# Reshaping a minibinder against a bacterial heme-binding protein

The target was a heme-binding protein from the Terrabacteria group, possibly a single domain of it, and the starting design was a helical minibinder of 85 residues.

Target sequence: MQSGDRSTILLEEAQAVIQAAMEKAREIGQPMNVAVVDNGRDLKAFARMEDAWLGSINIAVDKAFTSASFLMPTQELAEMTQPGQPLYGLETTNEGRVINFAGGIPLMRGEEVAGAVGVSGGTVDQDQEVAEAGAAAF

Starting design: DRLERWLALFEKILEYHFKRIKKKGKLTDEREEKLREKFMKKAYKVFKRFADSYGGPDGDDYFDDDELFDAMRDIIKEFIEELKQ

Predicted structure:
């Protein structure tokens, strides 16, 4: 753990975020992959729900990574990364791990980013809804 | 321009945090503009130094450099601490 890491998410907190996200995923009927990273962008916890799409495992992790890296939700990048926009091509940075669509949300302790949650397995709107439910438990 | 792209990303991050604080009723437009000007100037100086240090045309257009990325995050952390005041 980093020095001065009192703000970073604890394992029990990450598990609570994942449980809340999975509960929302069950309510909407869409199995998900849910990842939580700490404020250093390292994976803290992960859950794959039964029948969740295996192809989105790394996407969930990378949504969390992206949100923690840039200290904002991944959906904030969508418009600015379109062709002709200032951040076009951003997703090629950080070893290609930057995700520029919804489903990644920073986990805030007060005004500080303690980590991030990433969700993938459904539509981007479903992913965002599940991520928001997880983030609300933090 | 690499510097311009780095500053665009940095400003987007500031906007997100400003929006959060404004929804809580804790930030006037005047204070927001003052903070934006201060931290955009600070970011420019730091990012310009990195851009000059790379020297050549073969540099990446985006935050691929761990040192540059850490510098950006340090500025944002300072911004967040000042925003809390």

The binder sat on the target through its first and third helices and a loop. On helix 1, Leu9, Ile13 and Tyr16 covered a largely nonpolar stretch including the target's Phe70, Met72, Pro73 and Leu87, while Arg20 and Lys24 paired with the target's Glu111. Helix 3 ran from the target's Arg41, past Phe70 and Leu71, to Glu112, and the loop lay near the target's Thr93 and Asn94.

Nothing here was measured: all structures and outcomes are computational predictions. Each design made its swaps in the running best binder, initially the starting design, and was compared with it.

## 1. R73K

Against the target, R73K made for an essentially unchanged binder in the prediction. Like arginine, lysine hydrogen-bonded to the backbone of the target's Asn39. The close approach of like charges at the target's Arg41 disappeared, and the binder's Asp66 paired with that arginine, but the swap was not kept.

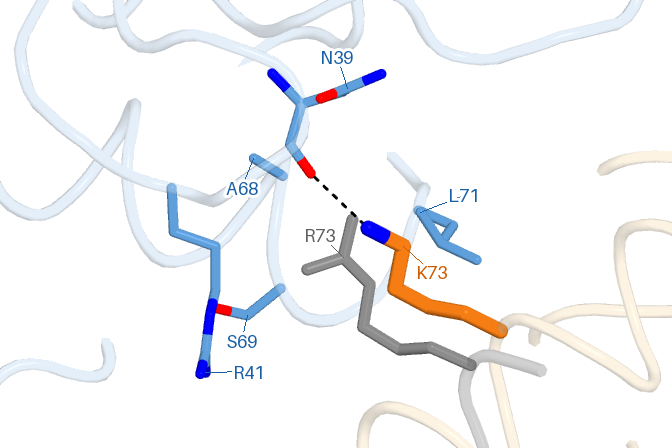
R73K, with the old side chain in gray, the new one in orange and target residues, including Asn39 and Arg41, in blue. Dashes in these pictures mark polar contacts in a single prediction; some don't hold up in repeat predictions, and the text doesn't count them.

## 2. I13S, Y16W and F69V

For the I13S, Y16W and F69V variant, the interface was predicted to bind better. Ser13 traded packing on the target's Phe70 and Met72 for hydrogen bonds to the backbone of Phe70 and Leu71. The broader ring of Trp16 kept tyrosine's contacts and also reached the target's Met108. Val69 stayed against the target's Arg41 and Ser69 but left Phe70. No single swap could take the credit, and all three entered the running best.

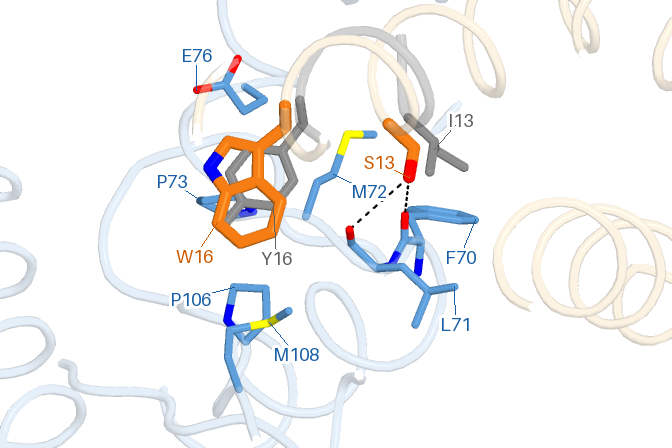
Y16W and I13S beside the target's Phe70, Leu71, Met72, Pro73 and Met108.

## 3. S13F

When S13F was applied, modelled binding weakened sharply. Phenylalanine rested on the target's Leu71 but had no hydroxyl to maintain serine's backbone hydrogen bonds. Isoleucine had fitted here without them, so the ring's bulk probably mattered too. Ser13 stayed.

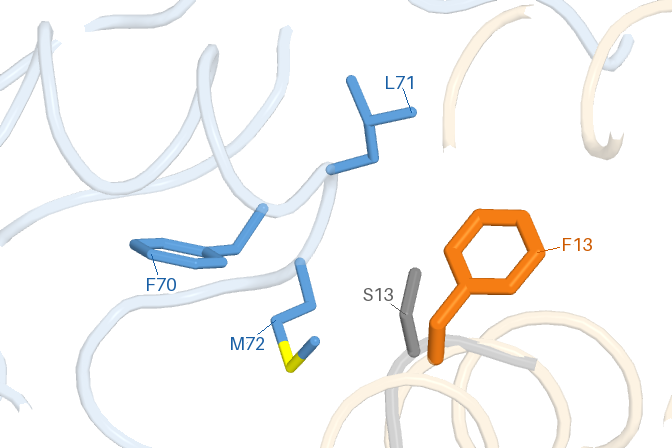
S13F beside the target's Phe70, Leu71 and Met72.

## 4. R5V, W16R and K84H

Against the target, R5V, W16R and K84H made for a much worse predicted binder. The complex could no longer be modelled reliably, so the new contacts were unknown. Previously, Arg5 had only grazed the target, Lys84 had paired with the target's Glu112, and Trp16 had covered a broad patch. Replacing that ring with a flexible, charged chain was my main suspect, though untested alone. The design was dropped.

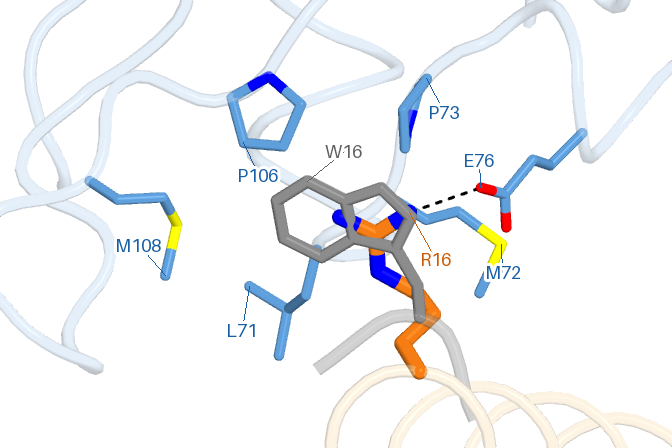
W16R with the target's Met72, Pro73, Glu76, Pro106 and Met108.

## 5. K24R

For the K24R variant, the interface was expected to bind much as before. Either basic side chain formed a salt bridge with the target's Glu111, suggesting that charge mattered more than shape. Lys24 was retained.

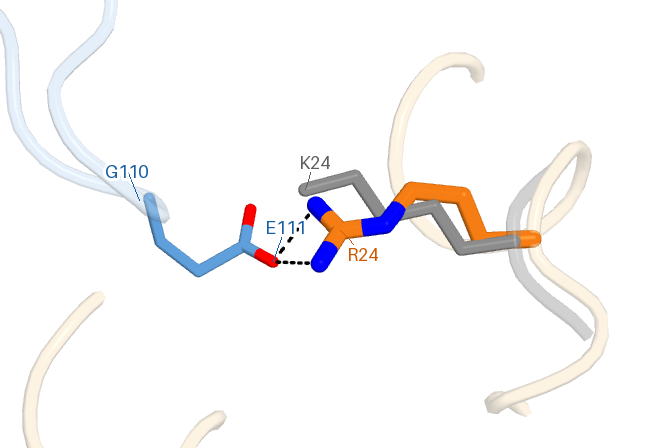
K24R near the target's Gly110 and Glu111.

## 6. I80F

When I80F was applied, predicted binding weakened. Isoleucine had lain against the target's Glu111 and Glu112. Phenylalanine touched only Glu111, and the binder's Lys84 lost its salt bridge to Glu112. The rigid ring may have disturbed this end of helix 3, and it was not kept.

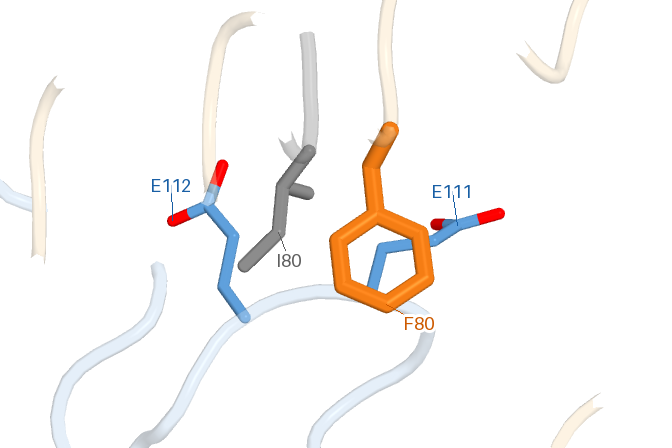
I80F beside the target's Glu111 and Glu112.

## 7. R5L, H17M and R73D

Against the target, R5L, H17M and R73D made for a worse binder in the model. Leu5 settled on the target's Leu87, where arginine had made only glancing contact. Met17 reached the target's Met108 but gave up histidine's hydrogen bond to the Leu71 backbone. Asp73 paired with the target's Arg41, abandoning backbone bonds to Asn39 and Ala68 and packing on Leu71. The lost backbone bonds may have outweighed the gains, and the design was set aside.

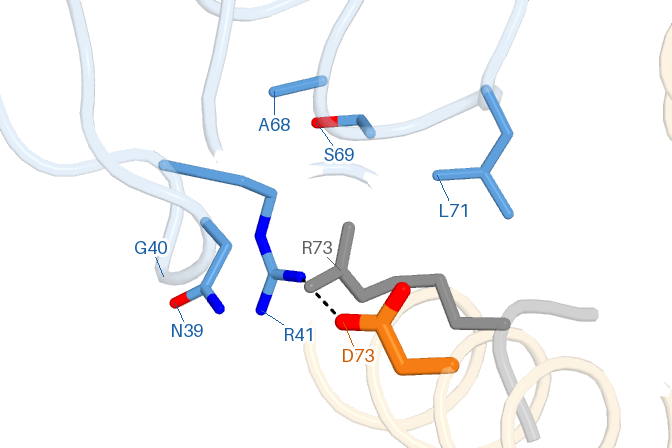
R73D among the target's Asn39, Arg41, Ala68 and Leu71.

## 8. M72D

For the M72D variant, the interface was computed to bind worse. The binder's methionine had rested on the target's Phe70, which aspartate hardly reached, and the binder's Leu9 also lost the target's Leu90. A short, charged side chain was probably poor cover for an aromatic ring. Methionine stayed.

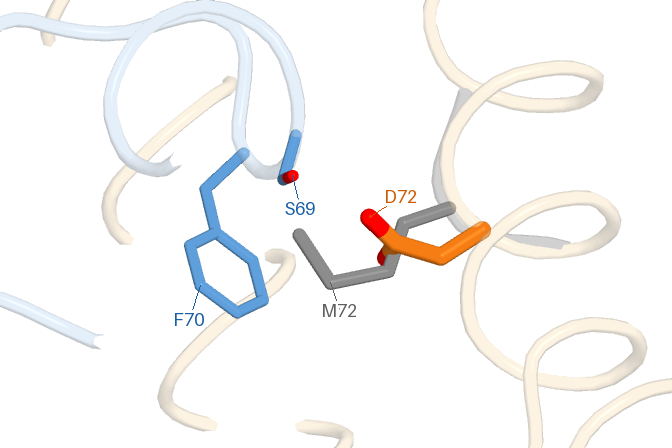
M72D near the target's Ser69 and Phe70.

## 9. R73Q

When R73Q was applied, predicted binding strengthened. Glutamine kept the packing on the target's Leu71 and the hydrogen bond to the Ala68 backbone, and exchanged the Asn39 backbone for that of Ser69. Its neutral amide seemed well suited to these backbone groups, and it brought no positive charge toward the target's Arg41. This became the running best.

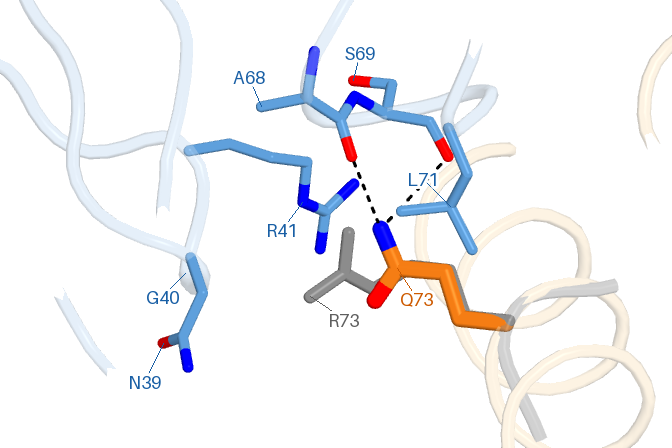
R73Q among the target's Asn39, Arg41, Ala68, Ser69 and Leu71.

## 10. D66E, M72G and Q73A

Against the target, D66E, M72G and Q73A made for a far poorer predicted binder. Glu66 preserved the salt bridge to the target's Arg41. Gly72, however, had no side chain to lay on the target's Phe70, and Ala73 lost glutamine's hydrogen bonds and only brushed the surface. The two truncations were the likelier cause, especially as glycine also destabilizes helices. None was kept.

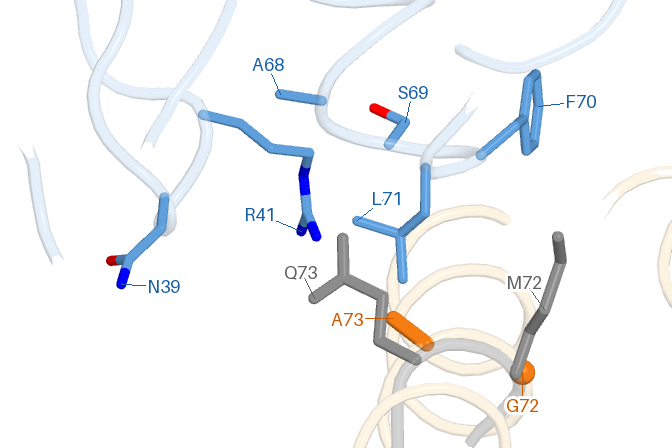
Q73A and M72G near the target's Ala68, Ser69, Phe70 and Leu71.

## 11. R5M, D66Q and Q73K

For the R5M, D66Q and Q73K variant, the interface was predicted to bind about as well. Met5 touched the target's Leu87 as arginine had, and Gln66 replaced the salt bridge to the target's Arg41 with a hydrogen bond. Lys73 kept the target's Leu71, moved its backbone bonding from Ala68 and Ser69 to Asn39, and put positive charge near Arg41. The contacts did not explain why glutamine's advantage was not missed. The running best stood.

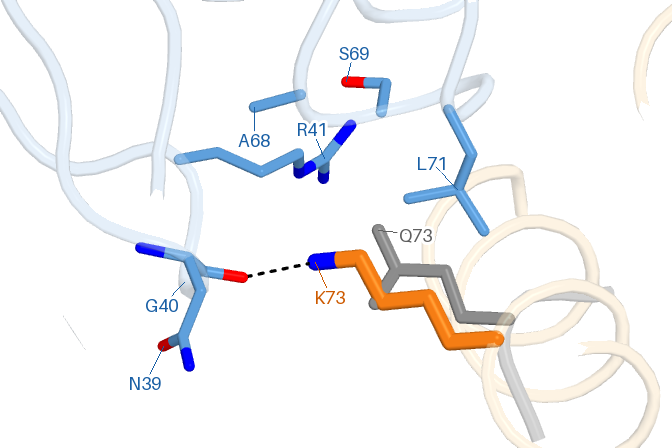
Q73K among the target's Asn39, Arg41, Ala68, Ser69 and Leu71.

## 12. E81D

When E81D was applied, modelled binding persisted almost unchanged. The shorter acid still left a negative charge close to the target's Glu112, so any repulsion presumably remained. Glu81 was retained.

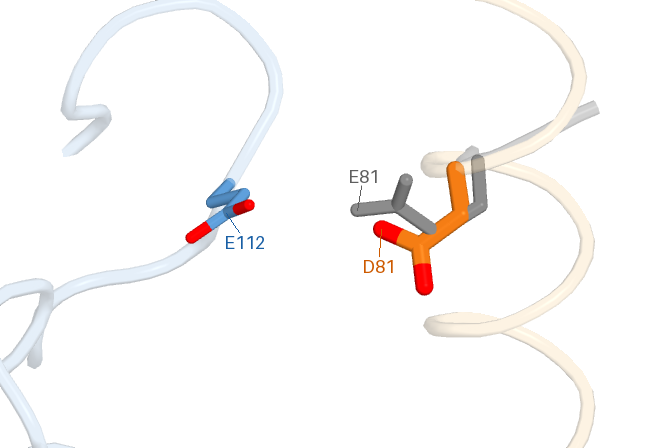
E81D near the target's Glu112.

## 13. I21F

Against the target, I21F made for a comparable binder in the prediction. Both side chains leaned on the target's Glu111. The binder's Lys84 gained contact with that glutamate, while its Arg20 lost a hydrogen bond to the target's Gly110 backbone, perhaps an even trade. Ile21 stayed.

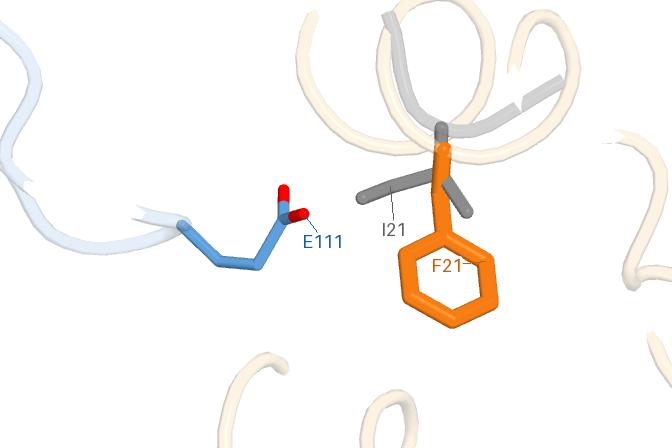
I21F beside the target's Glu111.

## 14. L9F, I80M and K84R

For the L9F, I80M and K84R variant, the interface was predicted to bind far worse. Leu9 had nestled among the target's Phe70, Leu87 and Leu90, whereas Phe9 met only Phe70. Met80 kept the target's Glu111, but Arg84 lost the salt bridge to Glu112. The whole binder shifted, and its Ser13, Arg20 and Lys24 lost polar contacts. An oversized ring at position 9 could have caused this, though it was not isolated. The design was dropped.

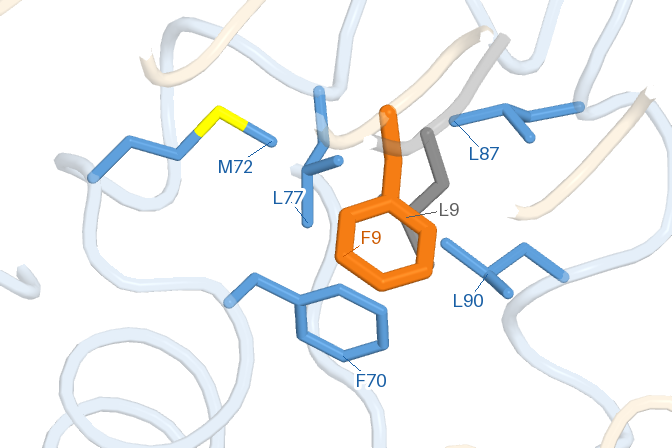
L9F with the target's Phe70, Leu87 and Leu90.

## 15. K12L

When K12L was applied, computed binding strengthened. Lysine had lain across the target's Met72, Glu76 and Met80. Leucine kept both methionines and reached the target's Leu77, while the binder's Lys19 formed a salt bridge with Glu76. This greasy patch apparently suited a nonpolar side chain, with the acid served by another residue. The swap joined the running best.

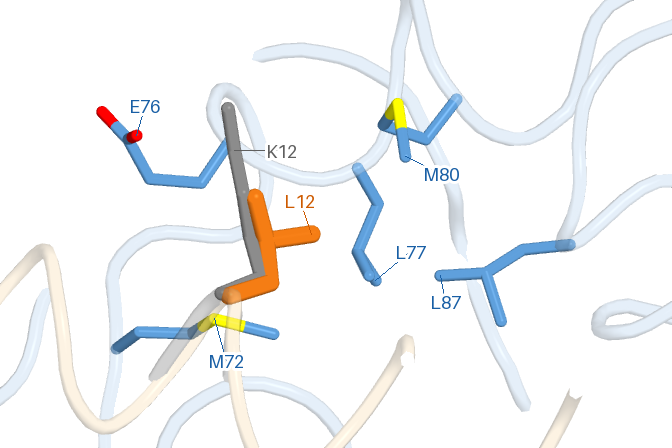
K12L among the target's Met72, Glu76, Leu77 and Met80.

## 16. R5V, L9D and L12Y

Against the target, R5V, L9D and L12Y made for a much weaker predicted binder, with no dependable placement from which to read contacts. Arg5 had been peripheral, but both leucines had filled nonpolar sites. A charge at position 9 or a bulky ring at 12 could plausibly have spoiled the fit. R5V also appeared in design 4, so it could not be cleared. All three were discarded.

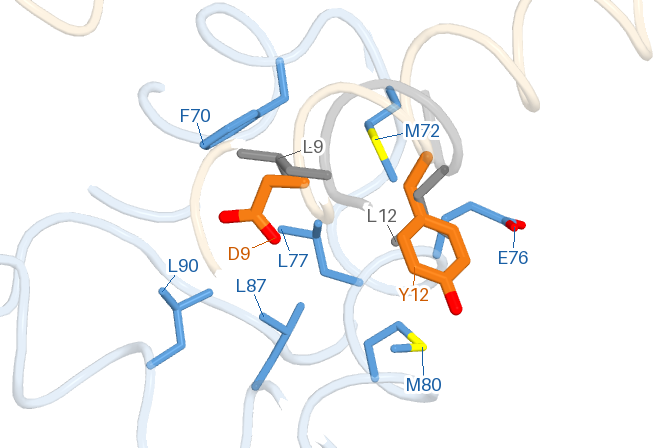
L9D and L12Y with the target's Phe70, Met72, Leu77, Met80, Leu87 and Leu90.

## 17. A8S

For the A8S variant, the interface was expected to bind about the same. Both small side chains touched the target's Leu87. Elsewhere, the binder's Asp70 gained a salt bridge to the target's Arg41 as its Lys19 lost the one to Glu76. Ala8 stayed.

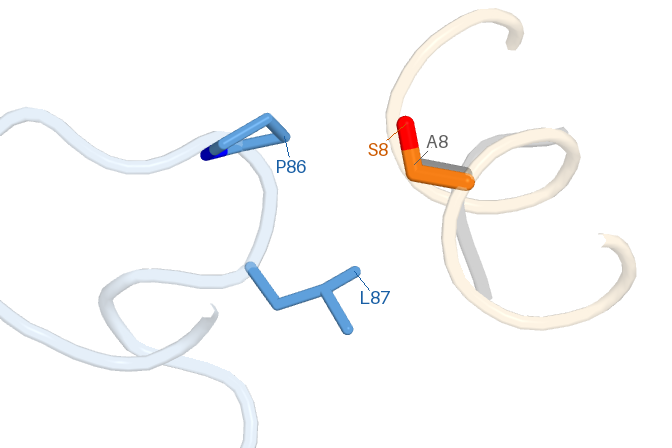
A8S near the target's Pro86 and Leu87.

## 18. D65N, I76V and I80K

When D65N, I76V and I80K were applied, predicted binding fell steeply. Asn65 still hydrogen-bonded to the target's Asn94 but left Thr93. The shorter Val76 hardly reached the target's Leu71, and Lys80 exchanged packing on Glu111 for a salt bridge to Glu112. The binder's Gln73 also lost its backbone bonds, suggesting that helix 3 sat less snugly. The design was not kept.

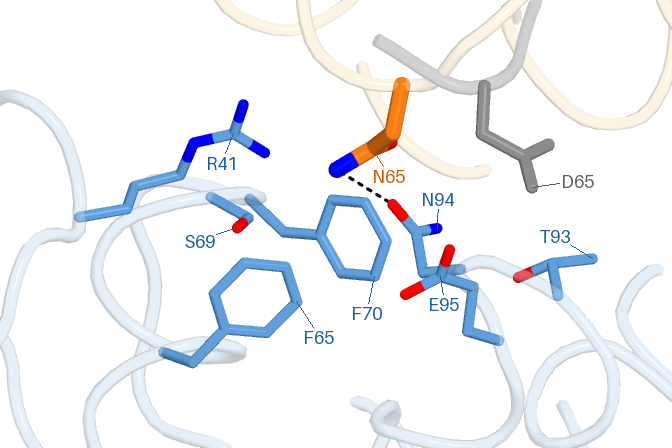
D65N near the target's Thr93, Asn94 and Glu95.

## 19. F10Y

Against the target, F10Y made for a practically unchanged binder in the model. Neither ring kept up contact with the target, so the added hydroxyl had no evident partner there. Phe10 was retained.

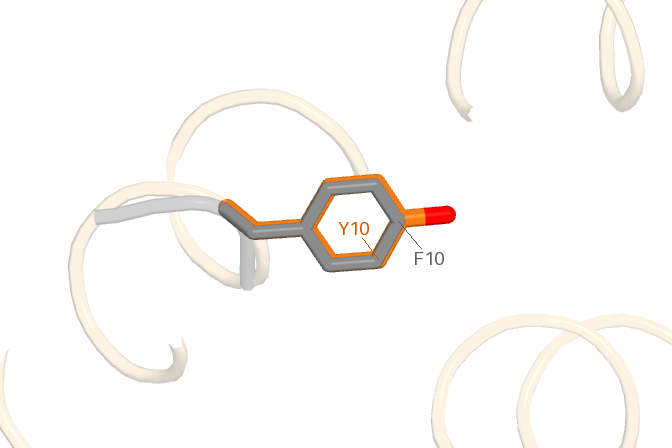
F10Y, with no target residue close enough to be drawn.

## What this target wants from a binder

Design 15 was the best overall. It carried K12L, I13S, Y16W, F69V and R73Q, and was predicted to bind far better than the start, with a confidently modelled interface.

Final design: DRLERWLALFELSLEWHFKRIKKKGKLTDEREEKLREKFMKKAYKVFKRFADSYGGPDGDDYFDDDELVDAMQDIIKEFIEELKQ

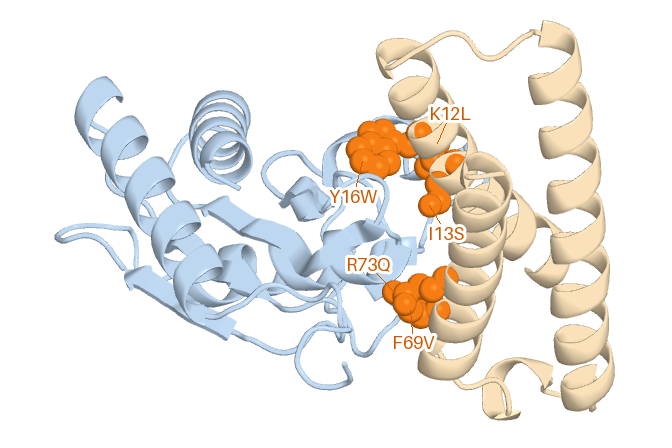
The final complex, with the target in pale blue, the binder in pale orange and the side chains that differ from the start as orange spheres.

The predictions favored nonpolar cover for the target's hydrophobic surface. On the binder, that meant leucine at 9 among the target's Phe70, Leu87 and Leu90, leucine at 12 against Met72, Leu77 and Met80, and methionine at 72 on Phe70. The best design also had a broad aromatic at 16, valine at 69 and isoleucines at 76 and 80, although swaps at 16, 69 and 76 were only tested in combination.

The modelled interface also relied on polar side chains reaching the target's backbone: a small Ser13 to Phe70, His17 to Leu71, a neutral Gln73 to Ala68 and Ser69, and Asp65 to Asn94. Around these, the binder's Lys19, Arg20, Lys24 and Lys84 met the target's glutamates, and its Asp66 met the target's Arg41. Conservative swaps at binder positions 8, 10, 24 and 81 mattered little.

The predictions argued most directly against phenylalanine at binder position 13 or 80 and aspartate at 72. Combined swaps also cautioned against bulk at 9 or 12, charge at 9 or 16, and truncation at 72, 73 or 76. New salt bridges did not rescue predicted binding in designs that gave up both packing and backbone hydrogen bonds.